Scientist: The target is the DUF493 domain protein from Campylobacter avium.

Target sequence: MLNLNEIKQEPIINYPISWDYKLIVKKDVDVSVLVKKVLKQREFKLTQTNSSKNGKYVSYLATITVIDKDDRLRLFDEFKKLCDFVI

Starting antibody Fv, numbered sequentially along each chain: VH: QVQLVQSGAEVKKPGASVKVSCKGSGYDISRDPLHWVRQAPGQRLEWIGEIFAKFDMIKYNQKFKGRVTLTVDISASTAYMELSSLRSEDTAVYYCARIGYIGDKYSGIWGQGTLVTVSS VL: DVVMTQSPLSLPVTPGEPASISCRSSQSLQVSNSLSNLNWYLQKPGQSPQLLIYGISNRASGVPDRFSGSGSGTDFTLKISRVEAEDVGVYYCMQNLQGLWTFGQGTKVEIK

Here is the predicted structure of the unmutated complex.
């Protein structure tokens, strides 16, 4: 008989939940426009976090409420297409 | 196979400097943030800083500000941590670490550690 | 600075039994659980640290599913459902709020 506590566990994330994406873009990129392109009408918070020594790149933290795992991973993939780096 | 291979142990006198290397094997070390962490004997892990060479972004733990310099030789896929004005409390094992995706897996890769001993 | 406090600092266990380690932060790792820059590491005797859990509850690659993480705000827990002999070592929680890392004191897990 299987012990339910020994069954493989996926990460326990209770959705919906606010999720942070760390985005790096070139300094001339309007990150608000970029994020709105991905999120359309969805609410988000956007905070600049760092810039490169030579000012070429800027990093941002985009905070979005994600509704399930598929939503979270889809947004990651969408940001990855548009940013120089996403975490 | 991805590895971080660090330089060998060093013995230094107080006031000297040390430069520890960390070479990425099978991996371009500049493409992700690389972290430096140390552990003094019997103490907790202590973060030194982060360098993301591709984007020329560096962060330092304020405790070490002014004494530590992080660099990367991108062509050699080798990172360096230089700590100056050494004190006996700087005796520790120094690690480089990369934490993030390798392919589709989220993982952590740590160097083997470099013992730096500061003694008079 | 965010101070991370672990308990217990020493945890002797019998193989096959569960283990639980608590980690508490001096300020909320809030904004959301997804902002939870809260990771767990295991340092086995004589080895470098290895990542077990990232973002409170996500297992790193190759980590067995007997390891699970949970928590929110300032209170976090690592659980091992069935301790095995290979699980001995020192467990550290780590926060990286705004990319600045601090570690807990460590919890030494050993077979009694």
């Amino acid at each position: 008989m299987l012990n339910l506590n020994e069954i493989k566990q996926e990460p326990i994330i209770n959705y919906p939940i606010s999720w942070d994406y760390k985005l790096i873009v070139k300094k001339d990129v309007d990150v608000s426009v970029l994020v709105k392109k991905v999120l359309k009408q969805r609410e988000f918070k956007l905070t600049q976090t760092n810039s490169s020594k030579n000012g070429k790149y800027v990093s941002y933290l985009a905070t979005i409420t994600v509704i399930d795992k598929d939503d979270r991973l889809r947004l990651f993939d969408e940001f990855k297409k548009l940013c120089d780096f996403v975490i | 196979q991805v590895q971080l291979v660090q330089s060998g142990a060093e013995v230094k006198k107080p006031g000297a400097s040390v430069k520890v290397s960390c070479k990425g094997s099978g991996y371009d070390i500049s493409r992700d943030p690389l972290h430096w962490v140390r552990q003094a004997p019997g103490q907790r892990l202590e973060w030194i800083g982060e360098i993301f060479a591709k984007f020329d972004m560096i962060k330092y733990n304020q405790k070490f500000k002014g004494r530590v310099t992080l660099t990367v030789d991108i062509s050699a896929s080798t990172a360096y941590m230089e700590l100056s004005s050494l004190r006996s409390e700087d005796t520790a094992v120094y690690y480089c670490a990369r934490i993030g995706y390798i392919g589709d897996k989220y993982s952590g890769i740590w160097g083997q550690g470099t013992l730096v001993t500061v003694s008079s | 600075d965010v101070v991370m406090t672990q308990s217990p600092l020493s945890l002797p266990v019998t193989p096959g039994e569960p283990a639980s380690i608590s980690c508490r932060s001096s300020q909320s790792l809030q904004v959301s659980n997804s902002l939870s820059n809260l990771n767990w590491y295991l340092q086995k005797p004589g080895q470098s640290p290895q990542l077990l859990i990232y973002g409170i509850s996500n297992r790193a690659s190759g980590v067995p599913d007997r390891f699970s993480g949970s928590g929110s705000g300032t209170d976090f827990t690592l659980k091992i459902s069935r301790v095995e002999a290979e699980d001995v070592g020192v467990y550290y929680c780590m926060q990286n709020l705004q990319g600045l890392w601090t570690f807990g004191q460590g919890t030494k897990v050993e077979i009694k």

All structures and binding effects discussed here are predicted, not measured.

What happens with heavy-chain M57->F in CDR-H2 and light-chain S34->G in CDR-L1?

Colleague: Predicted affinity is about unchanged, so the start remains the running best. In a shifted pose, phenylalanine covers methionine's patch, target I24, S51, S52 and Y57 through S59, and adds N50. Light-chain position 34 only grazes the target either way.

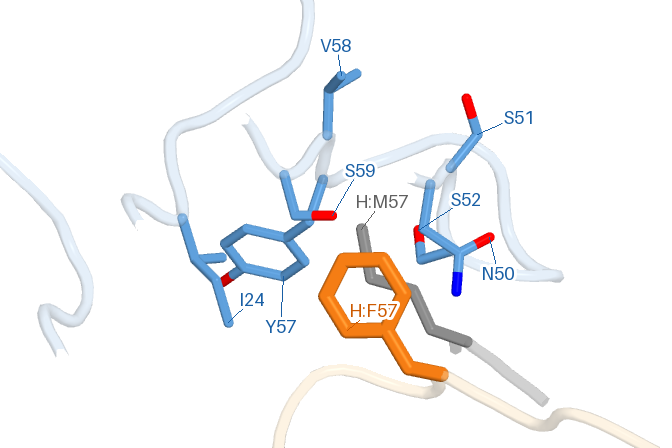
Heavy-chain M57->F near target I24, N50 and Y57, with the old side chain gray, the new one orange and target residues blue. These views use one predicted model apiece and draw its polar contacts as dashes; the text goes by what most predictions agree on, which may be fewer bonds.

Scientist: What about heavy-chain F52->S with light-chain S32->P?

Colleague: This variant underperforms in silico. Heavy-chain F52 rests against target I24 and F85, while light-chain S32 only brushes target S18. Lost hydrophobic packing is a plausible cause, but the new pose is uncertain and neither edit is isolated.

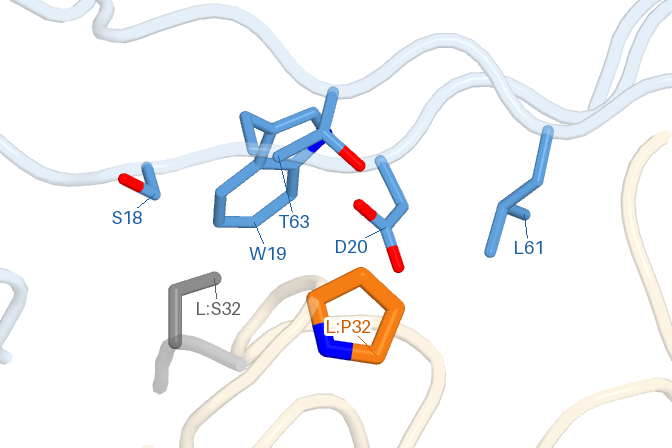
Light-chain S32->P, overlaid on the earlier pose, near target S18, W19 and D20.

Scientist: And heavy-chain M57->G?

Colleague: Predicted affinity decreases. No reliable pose emerges, but glycine has no side chain and presumably leaves the patch around target I24 and Y57 uncovered.

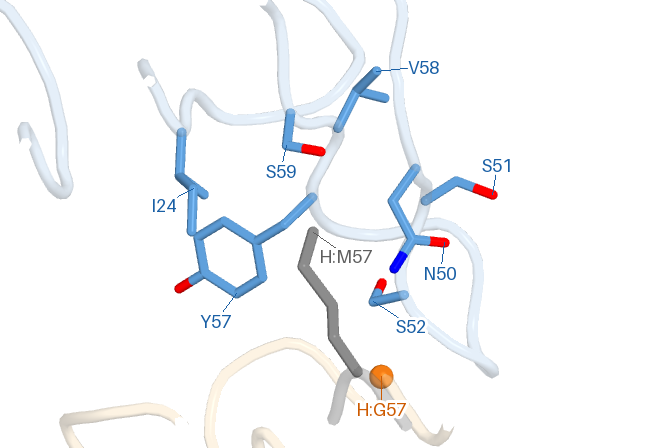
Heavy-chain M57->G, overlaid on the earlier pose, near target I24, S52 and Y57.

Scientist: How does light-chain S57->L in CDR-L2 fare?

Colleague: It outperforms the start in silico and becomes the running best. Serine has no stable contact, whereas leucine meets target I12, as does light-chain N58 in the shifted pose. Pairing two aliphatic side chains probably buries more hydrophobic surface.

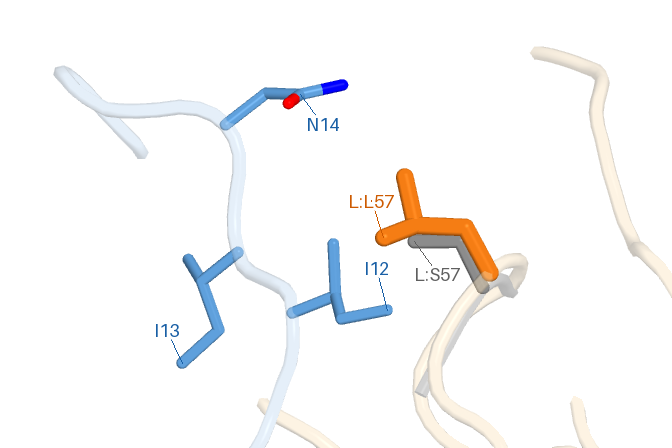
Light-chain S57->L near target I12, I13 and N14, with the old binder overlaid on the new pose.

Scientist: What does heavy-chain F55->L in CDR-H2 do?

Colleague: Predicted affinity decreases sharply. Phenylalanine sits among target I24, Y57, D84 and F85. The variant cannot be placed with confidence, but leucine may lack the size and flat face that suit those aromatic neighbours.

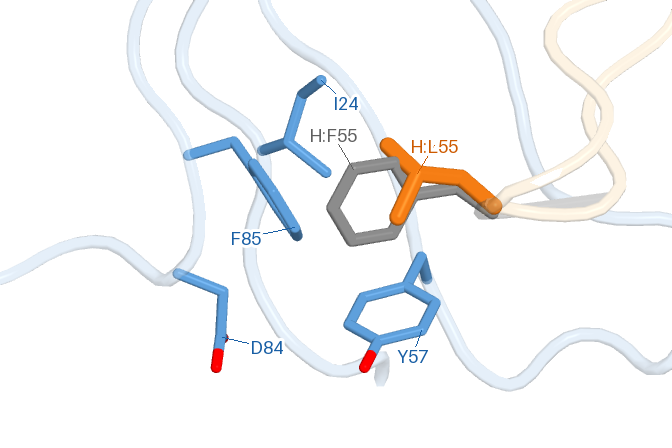
Heavy-chain F55->L beside target I24, Y57, D84 and F85.

Scientist: And heavy-chain F55->R?

Colleague: It scores far below the running best, again without a dependable pose. Arginine could in principle pair with target D84, but its charge probably fits poorly in this mostly hydrophobic patch.

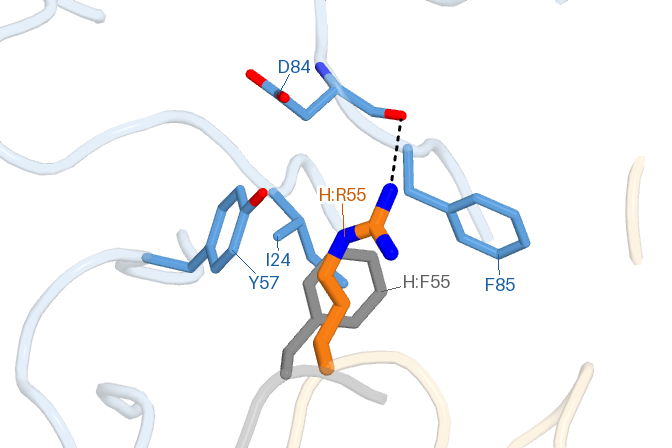
Heavy-chain F55->R beside target I24, Y57, D84 and F85.

Scientist: What about heavy-chain G100->F and K105->F in CDR-H3?

Colleague: Together they are expected to enhance affinity, and both carry forward. F100 reaches target E6, where glycine has no lasting contact. F105 lies against target M1 and K8, whereas lysine only skims I7. The pose shifts, and heavy-chain D104 gains a backbone hydrogen bond with target Q9. The rings may help hold the target's N-terminal stretch, though their separate contributions are unknown.

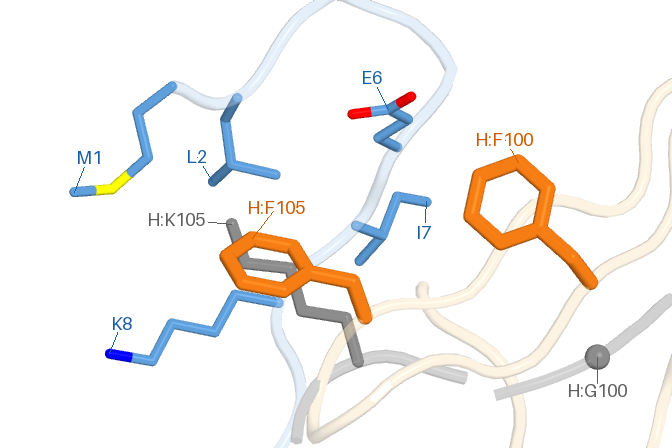
Heavy-chain G100->F and K105->F near target M1, E6, I7 and K8.

Scientist: How about heavy-chain D56->I with light-chain A60->M?

Colleague: The pair is predicted to destabilize the complex. In CDR-H2, isoleucine keeps the backbone pairing with target K53 but loses aspartate's hydrogen bond to the target N54 backbone. That may be the cost, although the CDR-L2 edit, with only a glancing contact to target Q9 before and after, cannot be excluded.

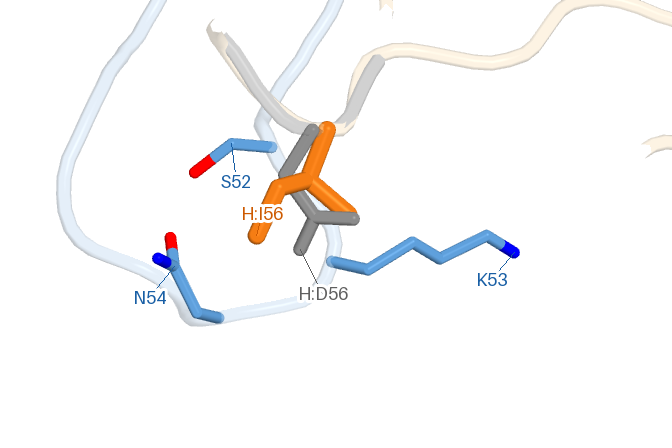
Heavy-chain D56->I beside target S52, K53 and N54.

Scientist: What comes of heavy-chain G108->D in CDR-H3?

Colleague: Predicted affinity increases, making this the running best. Neither residue consistently touches the target, so direct contacts do not explain it. The effect may be indirect: hydrogen bonds appear between the heavy-chain I58 backbone and target N50, and between heavy-chain R98 and the target L4 backbone.

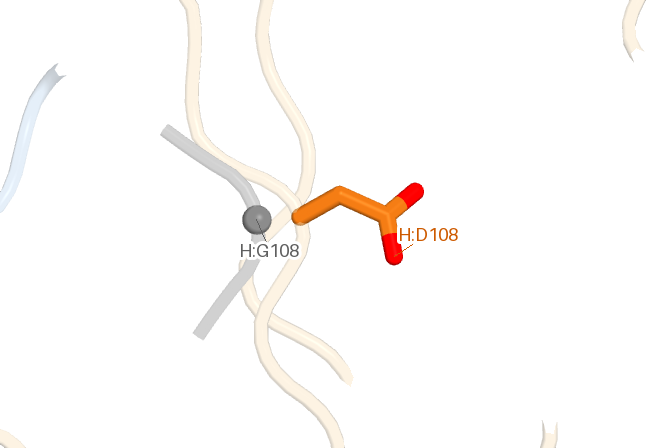
Heavy-chain G108->D, with no target residue close enough to draw.

Scientist: And light-chain N58->M in CDR-L2?

Colleague: It is expected to reduce affinity greatly. Asparagine nestles against target P11 and I12 and hydrogen-bonds to the I12 backbone. Methionine merely brushes target I12 and I13, suggesting that this spot needs a short polar group despite its hydrophobic surroundings.

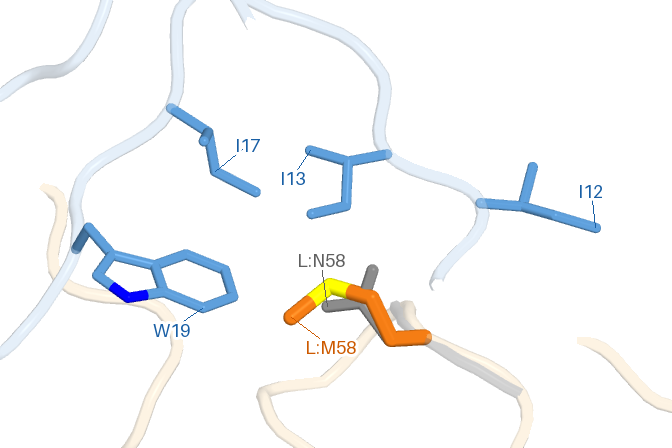
Light-chain N58->M near target I12 and I13, with the old binder overlaid on the new pose.

Scientist: What about heavy-chain E50->Y with D104->N?

Colleague: This variant scores below the running best. In CDR-H2, tyrosine trades a faint contact with target K22 for a hydrogen bond to N50. In CDR-H3, asparagine loses the salt bridge to target R72, and its backbone pairing moves from target Q9 to I7 as the pose shifts. The missing charge may matter, but the edits are not separated.

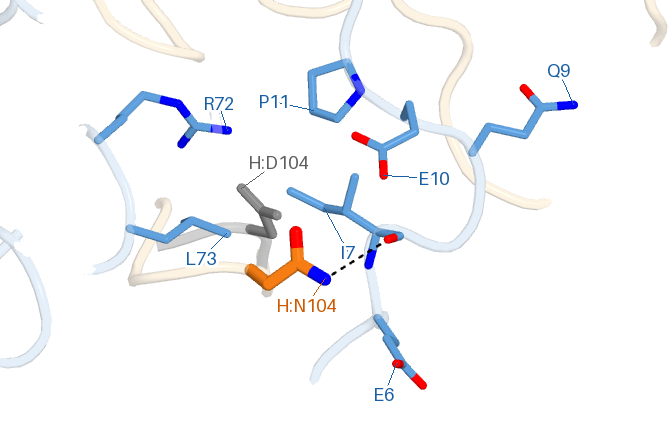
Heavy-chain D104->N near target I7, Q9, P11 and R72.

Scientist: How does heavy-chain G103->V do?

Colleague: It scores about level with the running best and is not kept. Valine firms up glycine's marginal contact with target F76, but heavy-chain I102 and F105 lose their packing against target F85 and I7, respectively, perhaps cancelling the gain.

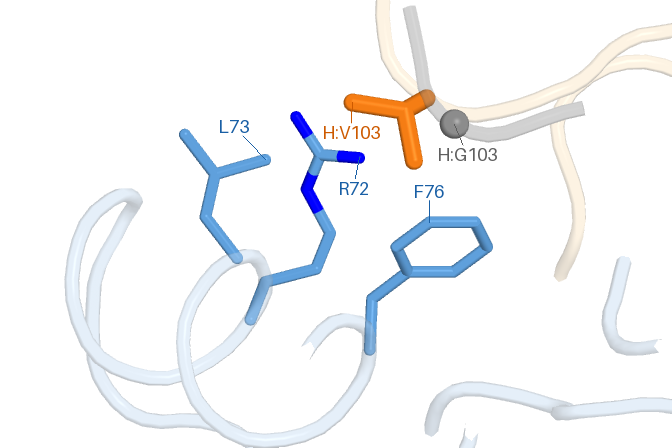
Heavy-chain G103->V beside target R72, L73 and F76.

Scientist: And heavy-chain M57->I?

Colleague: Predicted affinity hardly moves, so methionine stays. Isoleucine keeps target I24 and S52 and adds N50, while giving up S51 and Y57 through S59. Taken with phenylalanine and glycine, this suggests that hydrophobic bulk matters more here than exact shape.

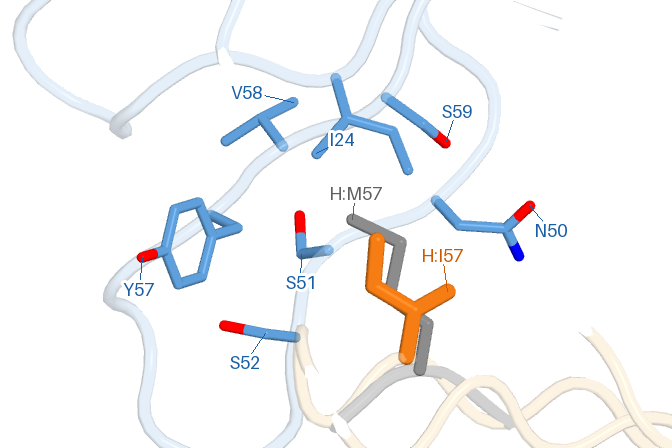
Heavy-chain M57->I near target I24, N50, S52 and Y57.

Scientist: What does heavy-chain D104->Y do?

Colleague: It underperforms in silico. Tyrosine retains the backbone pairing with target Q9, reaches L73 and F76, and hydrogen-bonds to D77, but gives up P11 and the R72 salt bridge. The asparagine variant also loses those, which points toward a preference for aspartate.

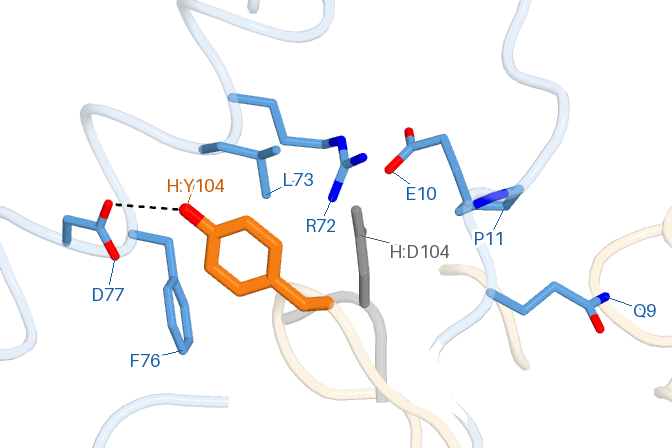
Heavy-chain D104->Y near target Q9, R72, F76 and D77.

Scientist: How about light-chain L35->F in CDR-L1?

Colleague: The edit is expected to reduce affinity. Both side chains contact target P11, I13 and W19, but light-chain N33 loses its backbone pairing with target D20. The larger ring may nudge the loop out of place.

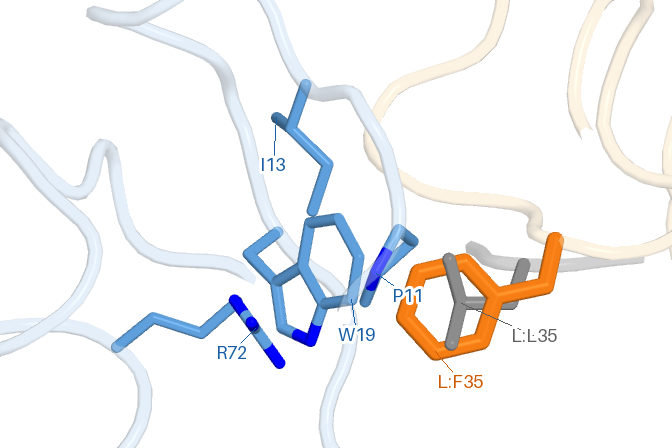
Light-chain L35->F beside target P11, I13 and W19.

Scientist: And heavy-chain F105->Y with Y106->F?

Colleague: Predicted affinity decreases. Both CDR-H3 positions keep their contacts along target E6 through Q9, so those offer no explanation. Heavy-chain R98 loses its hydrogen bond to target L4, but neither edit can be singled out.

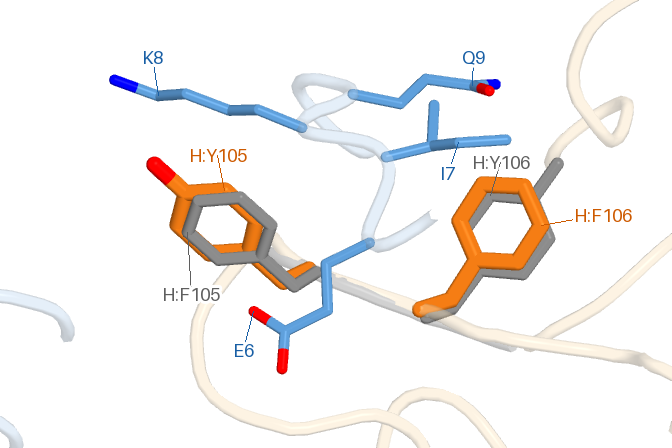
Heavy-chain F105->Y and Y106->F along target E6, I7, K8 and Q9.

Scientist: What happens with light-chain N33->L and Y54->A?

Colleague: They are predicted to destabilize the complex severely. In CDR-L1, N33 lies against target I17 and W19 and hydrogen-bonds with the S18 and D20 backbones, whereas leucine scarcely reaches I17 and S18. In the framework, alanine loses tyrosine's hydrogen bond to target Q9. Either loss of polar anchoring could contribute.

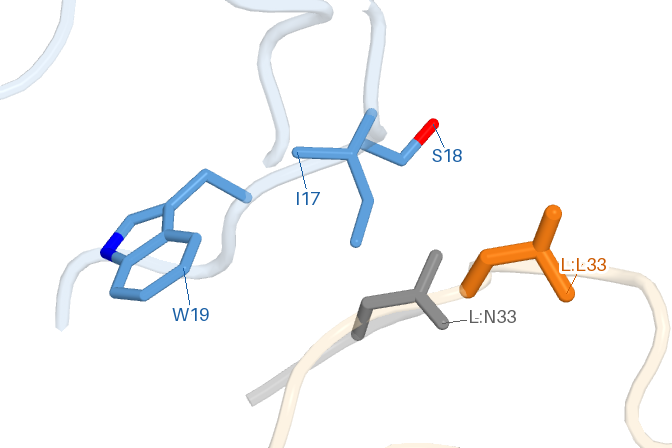
Light-chain N33->L beside target I17, S18 and W19.

Scientist: Which design is best overall?

Colleague: The one carrying light-chain S57->L and heavy-chain G100->F, K105->F and G108->D. It scores far above the start, with a confidently predicted interface.

Its sequence: VH: QVQLVQSGAEVKKPGASVKVSCKGSGYDISRDPLHWVRQAPGQRLEWIGEIFAKFDMIKYNQKFKGRVTLTVDISASTAYMELSSLRSEDTAVYYCARIFYIGDFYSDIWGQGTLVTVSS VL: DVVMTQSPLSLPVTPGEPASISCRSSQSLQVSNSLSNLNWYLQKPGQSPQLLIYGILNRASGVPDRFSGSGSGTDFTLKISRVEAEDVGVYYCMQNLQGLWTFGQGTKVEIK

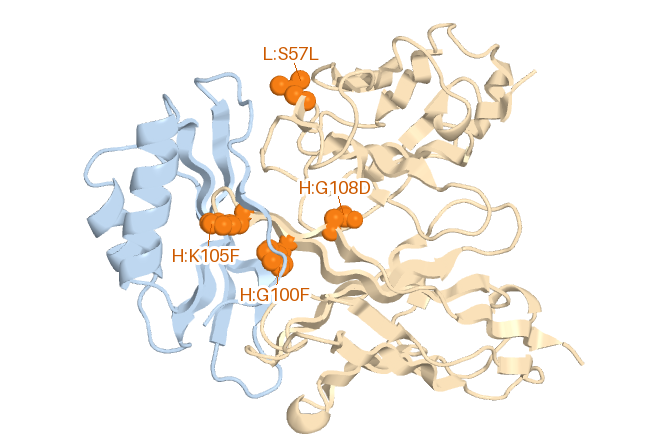
The whole final complex, with the target pale blue, the binder pale orange and side chains that differ from the start as orange spheres.

Scientist: What does this target want from a binder?

Colleague: The predictions favor hydrophobic cover around target I24, Y57 and F85: phenylalanine at heavy-chain 55 and probably 52, and a sizeable nonpolar residue at 57. They also favor phenylalanines at heavy-chain 100 and 105, judged as a pair, along the target's N-terminal stretch, and leucines at light-chain 35 and 57 against target P11 through I13.

Among polar residues, they favor heavy-chain D104 opposite target R72, light-chain N58 at the target I12 backbone, and heavy-chain D108, apparently acting indirectly. Paired edits give less certain support to heavy-chain D56 and light-chain N33 and Y54.

They argue against leucine or arginine at heavy-chain 55, glycine at heavy-chain 57, phenylalanine at light-chain 35, and trading short polar anchors for hydrophobic bulk.